# Nanobody swaps against a bacterial thioredoxin-like protein

The target is a thioredoxin-like fold domain-containing protein from bacteria.

Target sequence: MQIKVIGTGCDKCDKLYGNTQEALTELGIEAQLEKVEDLLEIVKLGVMTSPSLMIDGKLVVSGQVVSKDKIKKLLRP

Starting nanobody binder, numbered sequentially along its chain: QVQLQESGGGLVQAGGSLRLSCAVSGILSEIDFLYWYRQAPGKQRELVAIIDNYDRSGYADSAKGRFTISRDNTKNTVYLQMDNLKPEDTAVYYCNAAAGGEQYWGQGTQVTVSS

Backbone model:
Amino acid sequence: MQIKVIGTGCDKCDKLYGNTQEALTELGIEAQLEKVEDLLEIVKLGVMTSPSLMIDGKLVVSGQVVSKDKIKKLLRP
Amino acid sequence: QVQLQESGGGLVQAGGSLRLSCAVSGILSEIDFLYWYRQAPGKQRELVAIIDNYDRSGYADSAKGRFTISRDNTKNTVYLQMDNLKPEDTAVYYCNAAAGGEQYWGQGTQVTVSS
């Protein structure tokens, strides 16, 4: 499972990253969690909102911070 | 809706400078990303520069070291300062905004660099 938190190091980006870490820990999921902050890379990913959350190449959160509980639901189909 | 209007293009000698402006309708601080693209005749539109709402910037290789993107929230304007211009920089330059998951484009401004 590959997870990307996308944004340019803003407070909202850090919050989304932290909430994602907590959700993974609470579910016991081993995932590759990466923070993508490089603007050219963000363009290459086709992401137009910050912060964003991408799970296995699918954009699941766009332009907002969501709670760890919401992220846990996104991680459990 | 976001509306964008470019200005500042024109004819300039190689080695010269121009500053492009992009007037943005709406609240500039609510726009996630602002871009400059360019398109030369017969070529694909290409990214030149990007700026976020924290004034972090990124540049295509062709623009690095010569072009600077900036923004002025009090004037609702984005700028592209272009220095050491080359004939290869001849193109229509477009301002582009990403807001709410949508893209908005300006009409473009022509830049022509003579040798």

Every structure and binding effect described here is computed rather than measured.

## The CDR3 and CDR1 loops

Trial 1. Is the binder better, worse or tied with the swap Ala98→Ile?

Prediction: Far worse. In the starting design, this CDR3 alanine rests against target Met48. With isoleucine, no reliable bound structure emerges, which suggests too little room for a larger, branched side chain. The starting design remains the current lead.

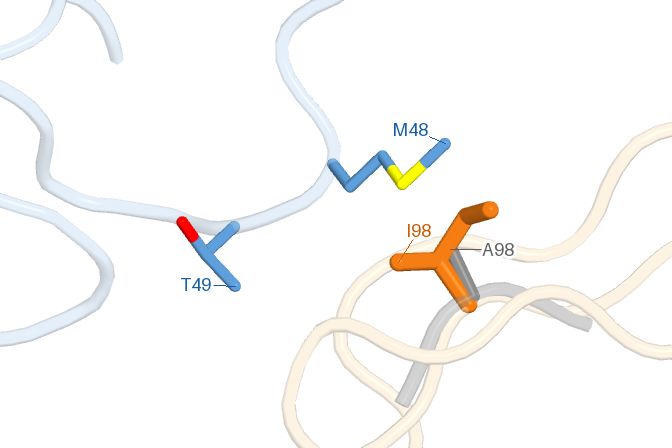
Binder swap Ala98→Ile, with the old side chain in gray, the new one in orange, and target Met48 and Thr49 in blue. These views use one predicted model apiece and draw its polar contacts as dashes; the text follows the consensus of the predictions, so the two can differ.

Trial 2. Should we expect Asp32→Thr/Tyr35→Val to leave binding intact, or change it?

Prediction: Change it, much for the worse. In the current lead's CDR1, Asp32 lies against target Thr49 and Tyr35 against target Val43. The variant cannot be placed on the target with confidence. Valine may fall short where the tyrosine ring reaches, but either swap could be responsible, and neither is kept.

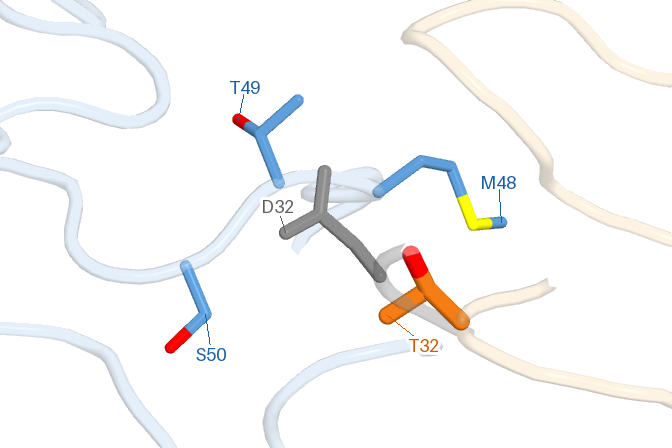
Asp32→Thr beside target Met48, Thr49 and Ser50.

Trial 3. What impact does Gln103→Pro have on binding strength?

Prediction: Binding strength increases. Glutamine sits against target Met48, which proline only grazes, so direct contact does not explain the gain. Elsewhere, binder Asp32 meets target Ser50 and hydrogen-bonds to its backbone, and binder Phe33 reaches target Thr8, although binder Asp52 loses its hydrogen bond to that threonine. Proline restricts backbone motion and may settle CDR3 into a shape that seats the binder better. This variant becomes the current lead.

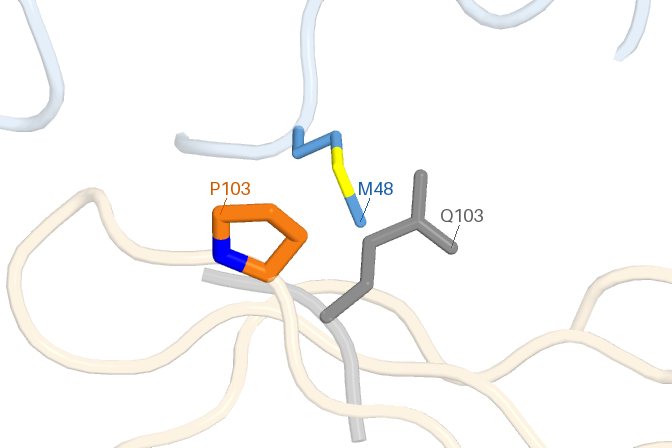
Gln103→Pro beside target Met48.

Trial 4. In short, what is the expected effect of Gly101→Gln?

Prediction: It is expected to enhance binding. The CDR3 glycine makes no lasting contact. Glutamine hydrogen-bonds to the backbone of target Gly46, Met48 and Thr49 and to the Thr49 side chain, while lying against target Met48 and Leu59. Its amide can both donate and accept hydrogen bonds, which probably suits this exposed loop.

Binder Asp52 also regains its bond to target Thr8, while some packing against target Thr8, Leu39 and Val43 is lost. Gln101 joins Pro103 in the current lead.

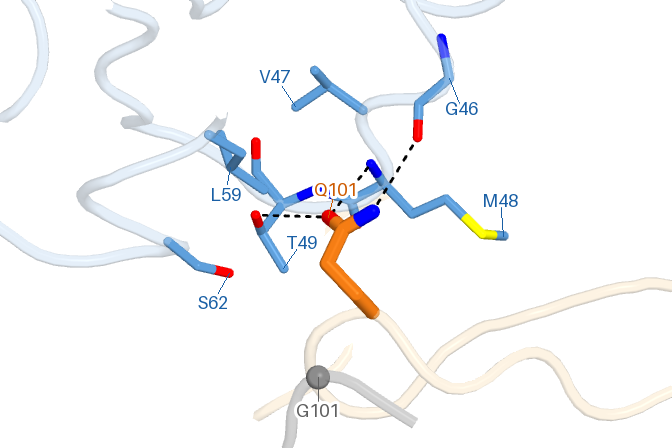
Gly101→Gln with target Gly46, Val47, Met48, Thr49 and Leu59.

## CDR2 and its neighbouring loops

Trial 5. How would you characterise the effect of Arg56→Lys?

Prediction: Neutral, with binding about the same. Arginine touches target Thr8 and hydrogen-bonds to its backbone. Lysine still touches Thr8, adds target Leu39 and bonds to the backbone of target Glu37 instead. One long, positively charged side chain seems able to stand in for the other. The current lead keeps Arg56.

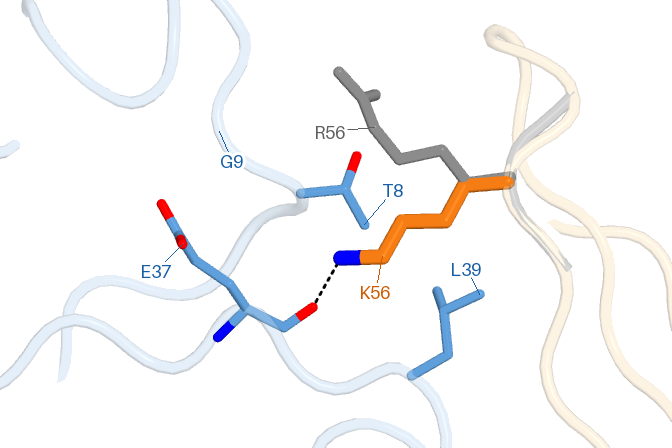
Arg56→Lys among target Thr8, Gly9, Glu37 and Leu39.

Trial 6. Which tag fits Asp32→Glu/Asp52→Leu: better, worse or tie?

Prediction: Worse. Binder Asp32 fits against target Thr49 and Ser50 and bonds to the Ser50 backbone, whereas the longer glutamate loses that bond and only skims the surface. Leucine at binder position 52 adds contact with target Leu39 but gives up the hydrogen bond to target Thr8. Binder Phe33 also comes away from target Leu39, and binder Tyr54 from target Cys10. The cost cannot be divided between the swaps, and both are dropped.

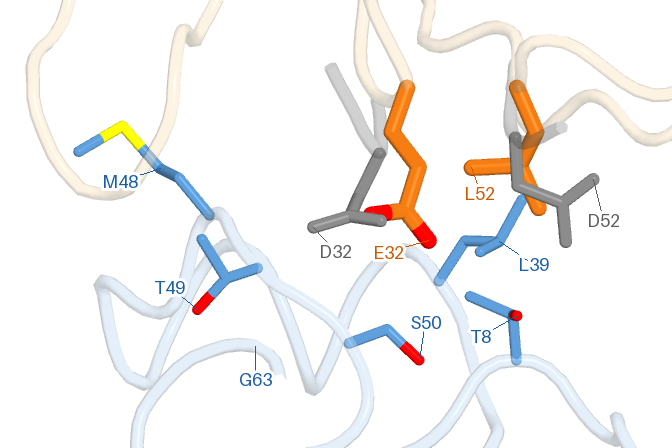
Asp32→Glu/Asp52→Leu with target Thr8, Leu39, Thr49 and Ser50.

Trial 7. Does Pro103→Ala leave binding intact, or change it?

Prediction: It changes it, greatly for the worse. Alanine contacts target Met48, as proline does in the current lead, so the differences lie elsewhere. Binder Gln101 loses its bonds to the backbone of target Gly46 and Met48, and binder Asp52 its bond to target Thr8, despite new packing around that threonine. Proline's value plausibly comes from shaping CDR3, and it stays.

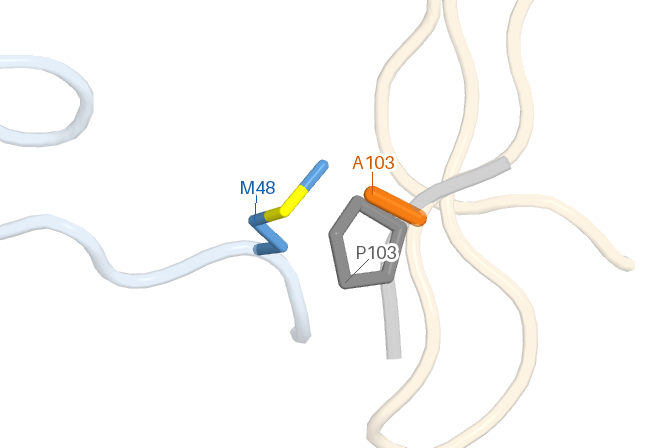
Pro103→Ala beside target Met48.

## Along the target helix

Trial 8. What does Phe33→Tyr do to binding strength?

Prediction: Binding strength is essentially unaffected. Either ring nestles among target Leu39, Ile42, Met48, Thr49 and Ser50, between the helix and the following loop. The added hydroxyl forms no new hydrogen bond to the target, so the shared aromatic ring probably does the work. The current lead retains Phe33.

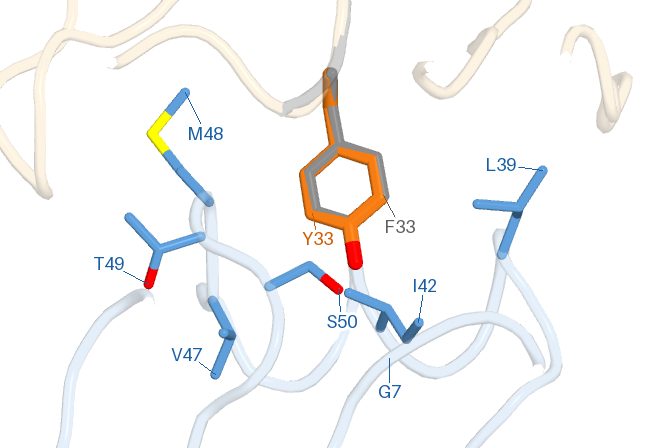
Phe33→Tyr among target Leu39, Ile42, Met48, Thr49 and Ser50.

Trial 9. Briefly, what effect should Gly58→Leu have on binding?

Prediction: It is expected to diminish binding sharply. This CDR2 glycine just brushes Leu39 and Leu40 of the target helix, and the leucine variant yields no trustworthy complex. Hydrophobic neighbours help only if a side chain has room, and the helix may pass too close for leucine. Gly58 stays.

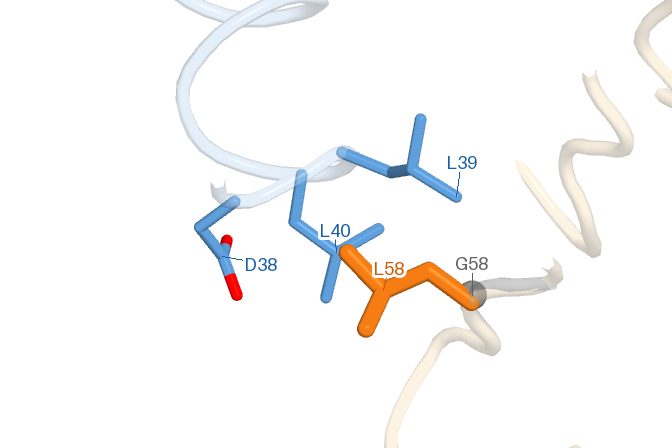
Gly58→Leu, overlaid on the earlier design's pose, with target Asp38, Leu39 and Leu40.

Trial 10. How is the effect of Tyr35→Ser best described?

Prediction: Unfavourable, and binding suffers heavily. The tyrosine spans target Val43 and Met48, while serine holds no persistent contact. Binder Asp32 and Phe33 also lose their packing against target Ser50. The large ring likely covers a hydrophobic patch that a short, polar side chain cannot reach. The swap is discarded.

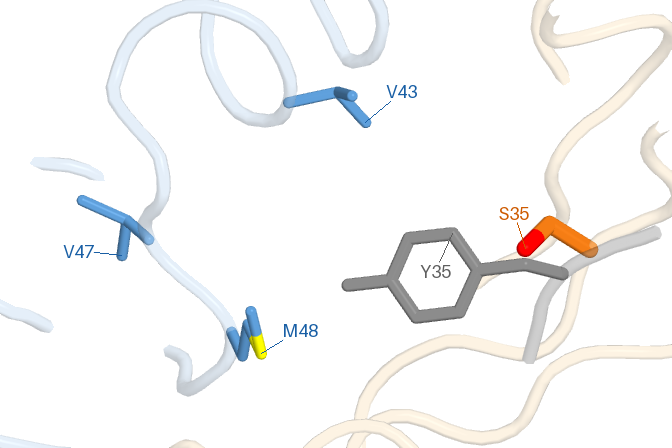
Tyr35→Ser with target Val43, Val47 and Met48.

## The target loops and their flanks

Trial 11. Does Tyr54→Arg/Ala98→Gly come out better, worse or tied?

Prediction: Better. Binder Tyr54 leans only on target Cys10. Arginine keeps that contact, adds target Thr8 and hydrogen-bonds to the backbone of target Thr8 and Gly9, a natural pairing of its guanidinium group with carbonyl oxygens. Glycine at binder position 98 keeps only a trace of alanine's contact with target Met48.

Binder Phe33, Ile50 and Asp52 gain packing against target Thr8, Val43 and Leu39 respectively, though Asp52 loses its hydrogen bond. The arginine's bonds are a plausible source of the gain, but neither swap is tested alone. Both enter the current lead.

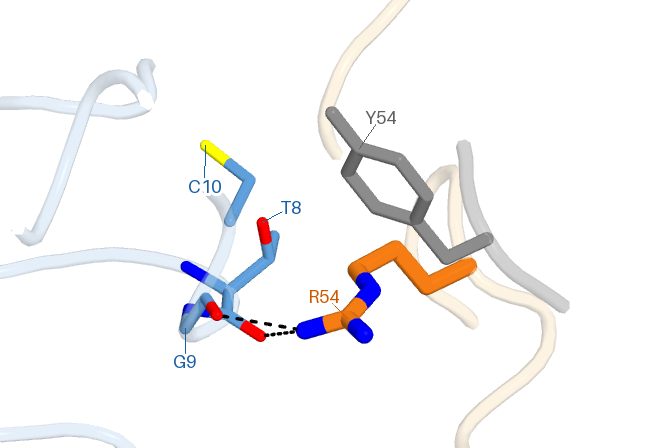
Tyr54→Arg beside target Thr8, Gly9 and Cys10.

Trial 12. Will Gln101→Glu/Pro103→Leu preserve binding, or change it?

Prediction: Change it, much for the worse. Glutamate abandons glutamine's network along target Gly46 to Thr49 and bonds to target Gln64 instead. Leucine still touches target Met48, and binder Tyr35 gains a bond to the backbone of target Val47. A carboxylate cannot donate hydrogen bonds as an amide does, and leucine lacks proline's rigidity, so either swap may contribute. Neither is carried forward.

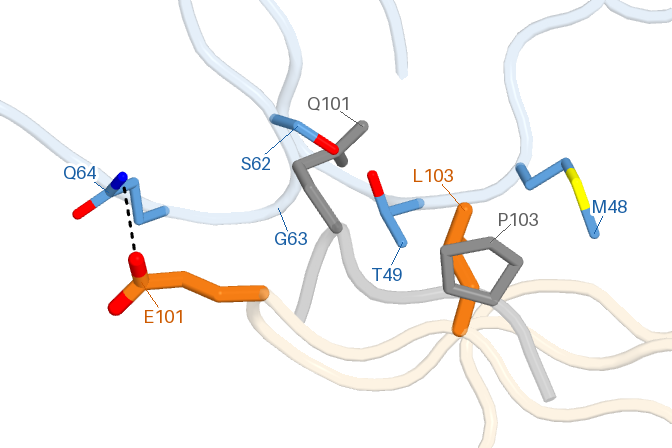
Gln101→Glu/Pro103→Leu, with the old binder overlaid on the new pose, near target Met48, Thr49 and Gln64.

Trial 13. How does Tyr35→Asn/Gly58→Ser affect binding strength?

Prediction: Binding strength decreases steeply. Asparagine loses tyrosine's contact with target Met48 and hardly reaches target Val43, although serine meets target Leu39 and Leu40 more fully than glycine does. Binder Gln101 also loses its bonds to the backbone of target Gly46 and Met48. Trial 10 makes the missing ring a likely cause, but the serine at position 58 may share the blame. The current lead is unchanged.

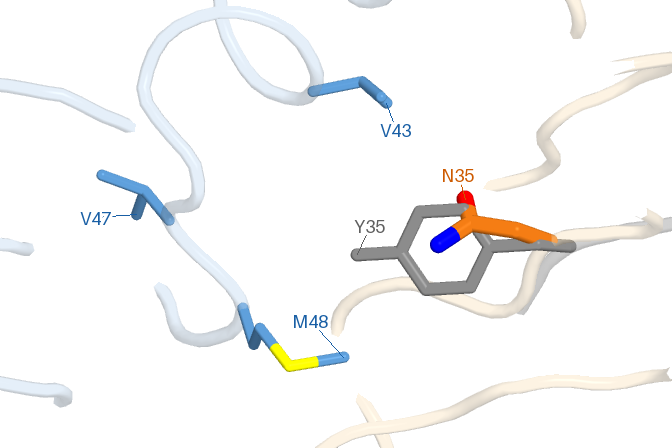
Tyr35→Asn with target Val43, Val47 and Met48.

Trial 14. What should we expect from Asp52→Phe?

Prediction: It is expected to diminish binding. In the current lead, the aspartate touches target Thr8 and Leu39, while phenylalanine keeps only Thr8. Binder Asp32, Phe33 and Ile50 lose packing against target Ser50, Thr8 and Val43 respectively. The aspartate has no hydrogen bond to the target to lose here, so the bulky ring may instead be nudging the surfaces apart. Asp52 stays.

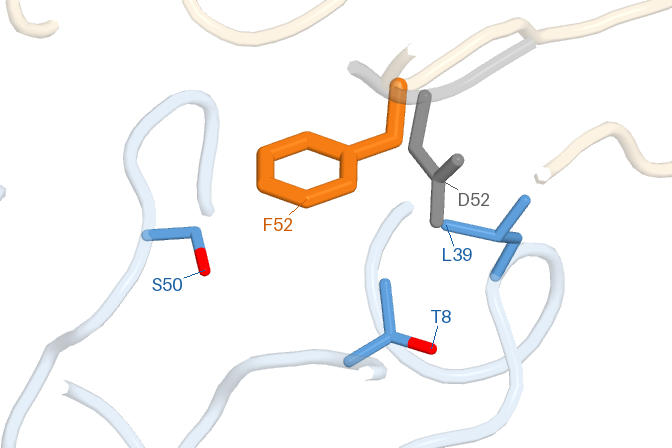
Asp52→Phe near target Thr8, Leu39 and Ser50.

## From the target helix to its strands

Trial 15. How would you describe the effect of Ile50→Phe on binding?

Prediction: Strongly unfavourable. This CDR2 isoleucine fits against Leu39 and Val43 on the target helix. With phenylalanine, the binder finds no dependable placement. Both side chains are hydrophobic, so size and shape are the likelier problem. The current lead keeps Ile50.

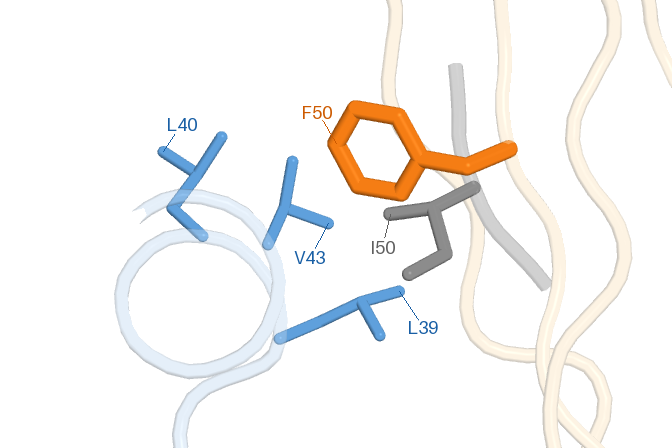
Ile50→Phe with target Leu39, Leu40 and Val43.

Trial 16. Would you tag Gln101→Tyr as better, worse or a tie?

Prediction: Worse. Tyrosine lies against the target's strand residues Leu59 and Ser62 but makes none of glutamine's hydrogen bonds to target Gly46, Met48 and Thr49. Aromatic packing apparently does not repay the loss of that polar network. The swap is set aside.

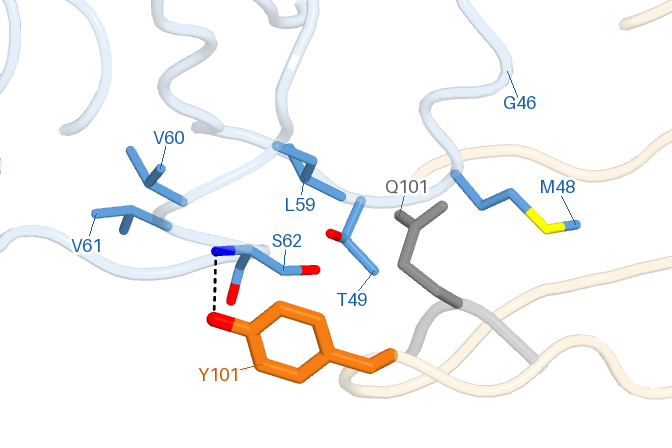
Gln101→Tyr with target Gly46, Met48, Thr49, Leu59 and Ser62.

Trial 17. Should Gln101→Gly leave binding intact, or change it?

Prediction: Change it, for the worse. Glycine loses glutamine's hydrogen bonds and its packing against target Val47, Met48 and Leu59. A new bond from binder Tyr35 to the backbone of target Val47 does not appear to compensate. This reverses trial 4 and supports the value of the glutamine side chain, which is kept.

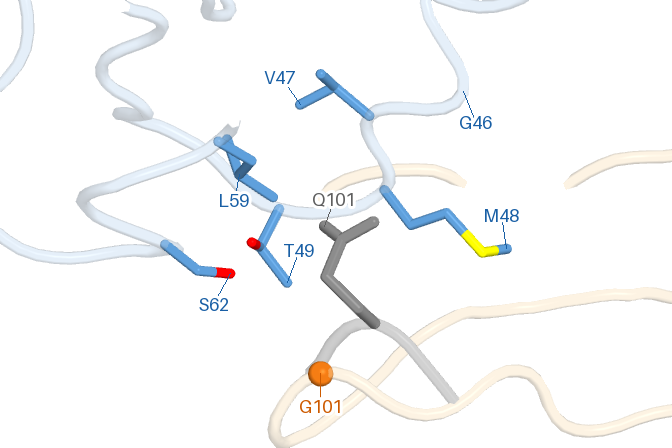
Gln101→Gly with target Gly46, Val47, Met48, Thr49 and Leu59.

## The whole interface

The best design is the one from trial 11, carrying Tyr54→Arg/Ala98→Gly/Gly101→Gln/Gln103→Pro. It is predicted to bind far better than the starting nanobody, and its interface is modelled with confidence.

Its sequence: QVQLQESGGGLVQAGGSLRLSCAVSGILSEIDFLYWYRQAPGKQRELVAIIDNRDRSGYADSAKGRFTISRDNTKNTVYLQMDNLKPEDTAVYYCNAGAGQEPYWGQGTQVTVSS

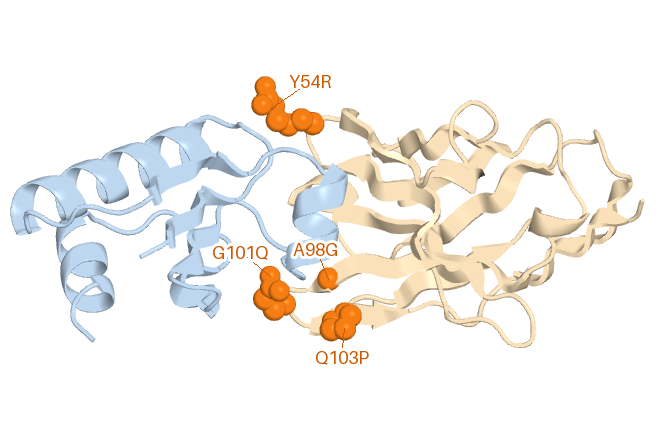
The whole final complex, with the target in pale blue, the binder in pale orange and the side chains that differ from the start as orange spheres.

The predictions favour a closely fitted hydrophobic centre over target Leu39, Ile42, Val43 and Met48. The binder supplies it with phenylalanine or tyrosine at position 33, tyrosine at 35 and isoleucine at 50. Its framework Leu47 also touches target Val43 but is untested.

Around that centre, they favour hydrogen bonds to the target's backbone. Binder Gln101 has the clearest support, with its amide along target Gly46 to Thr49 and binder Pro103 probably holding the loop in shape. Binder Asp32 bonds to target Ser50, and binder Arg54 to target Thr8 and Gly9, though neither position is tested alone. Arginine and lysine serve about equally at binder position 56.

The predictions argue against adding bulk at binder positions 50, 52, 58 and 98, even when it is hydrophobic. They also disfavour shrinking Tyr35, replacing Pro103 with alanine, or giving up the amide of Gln101.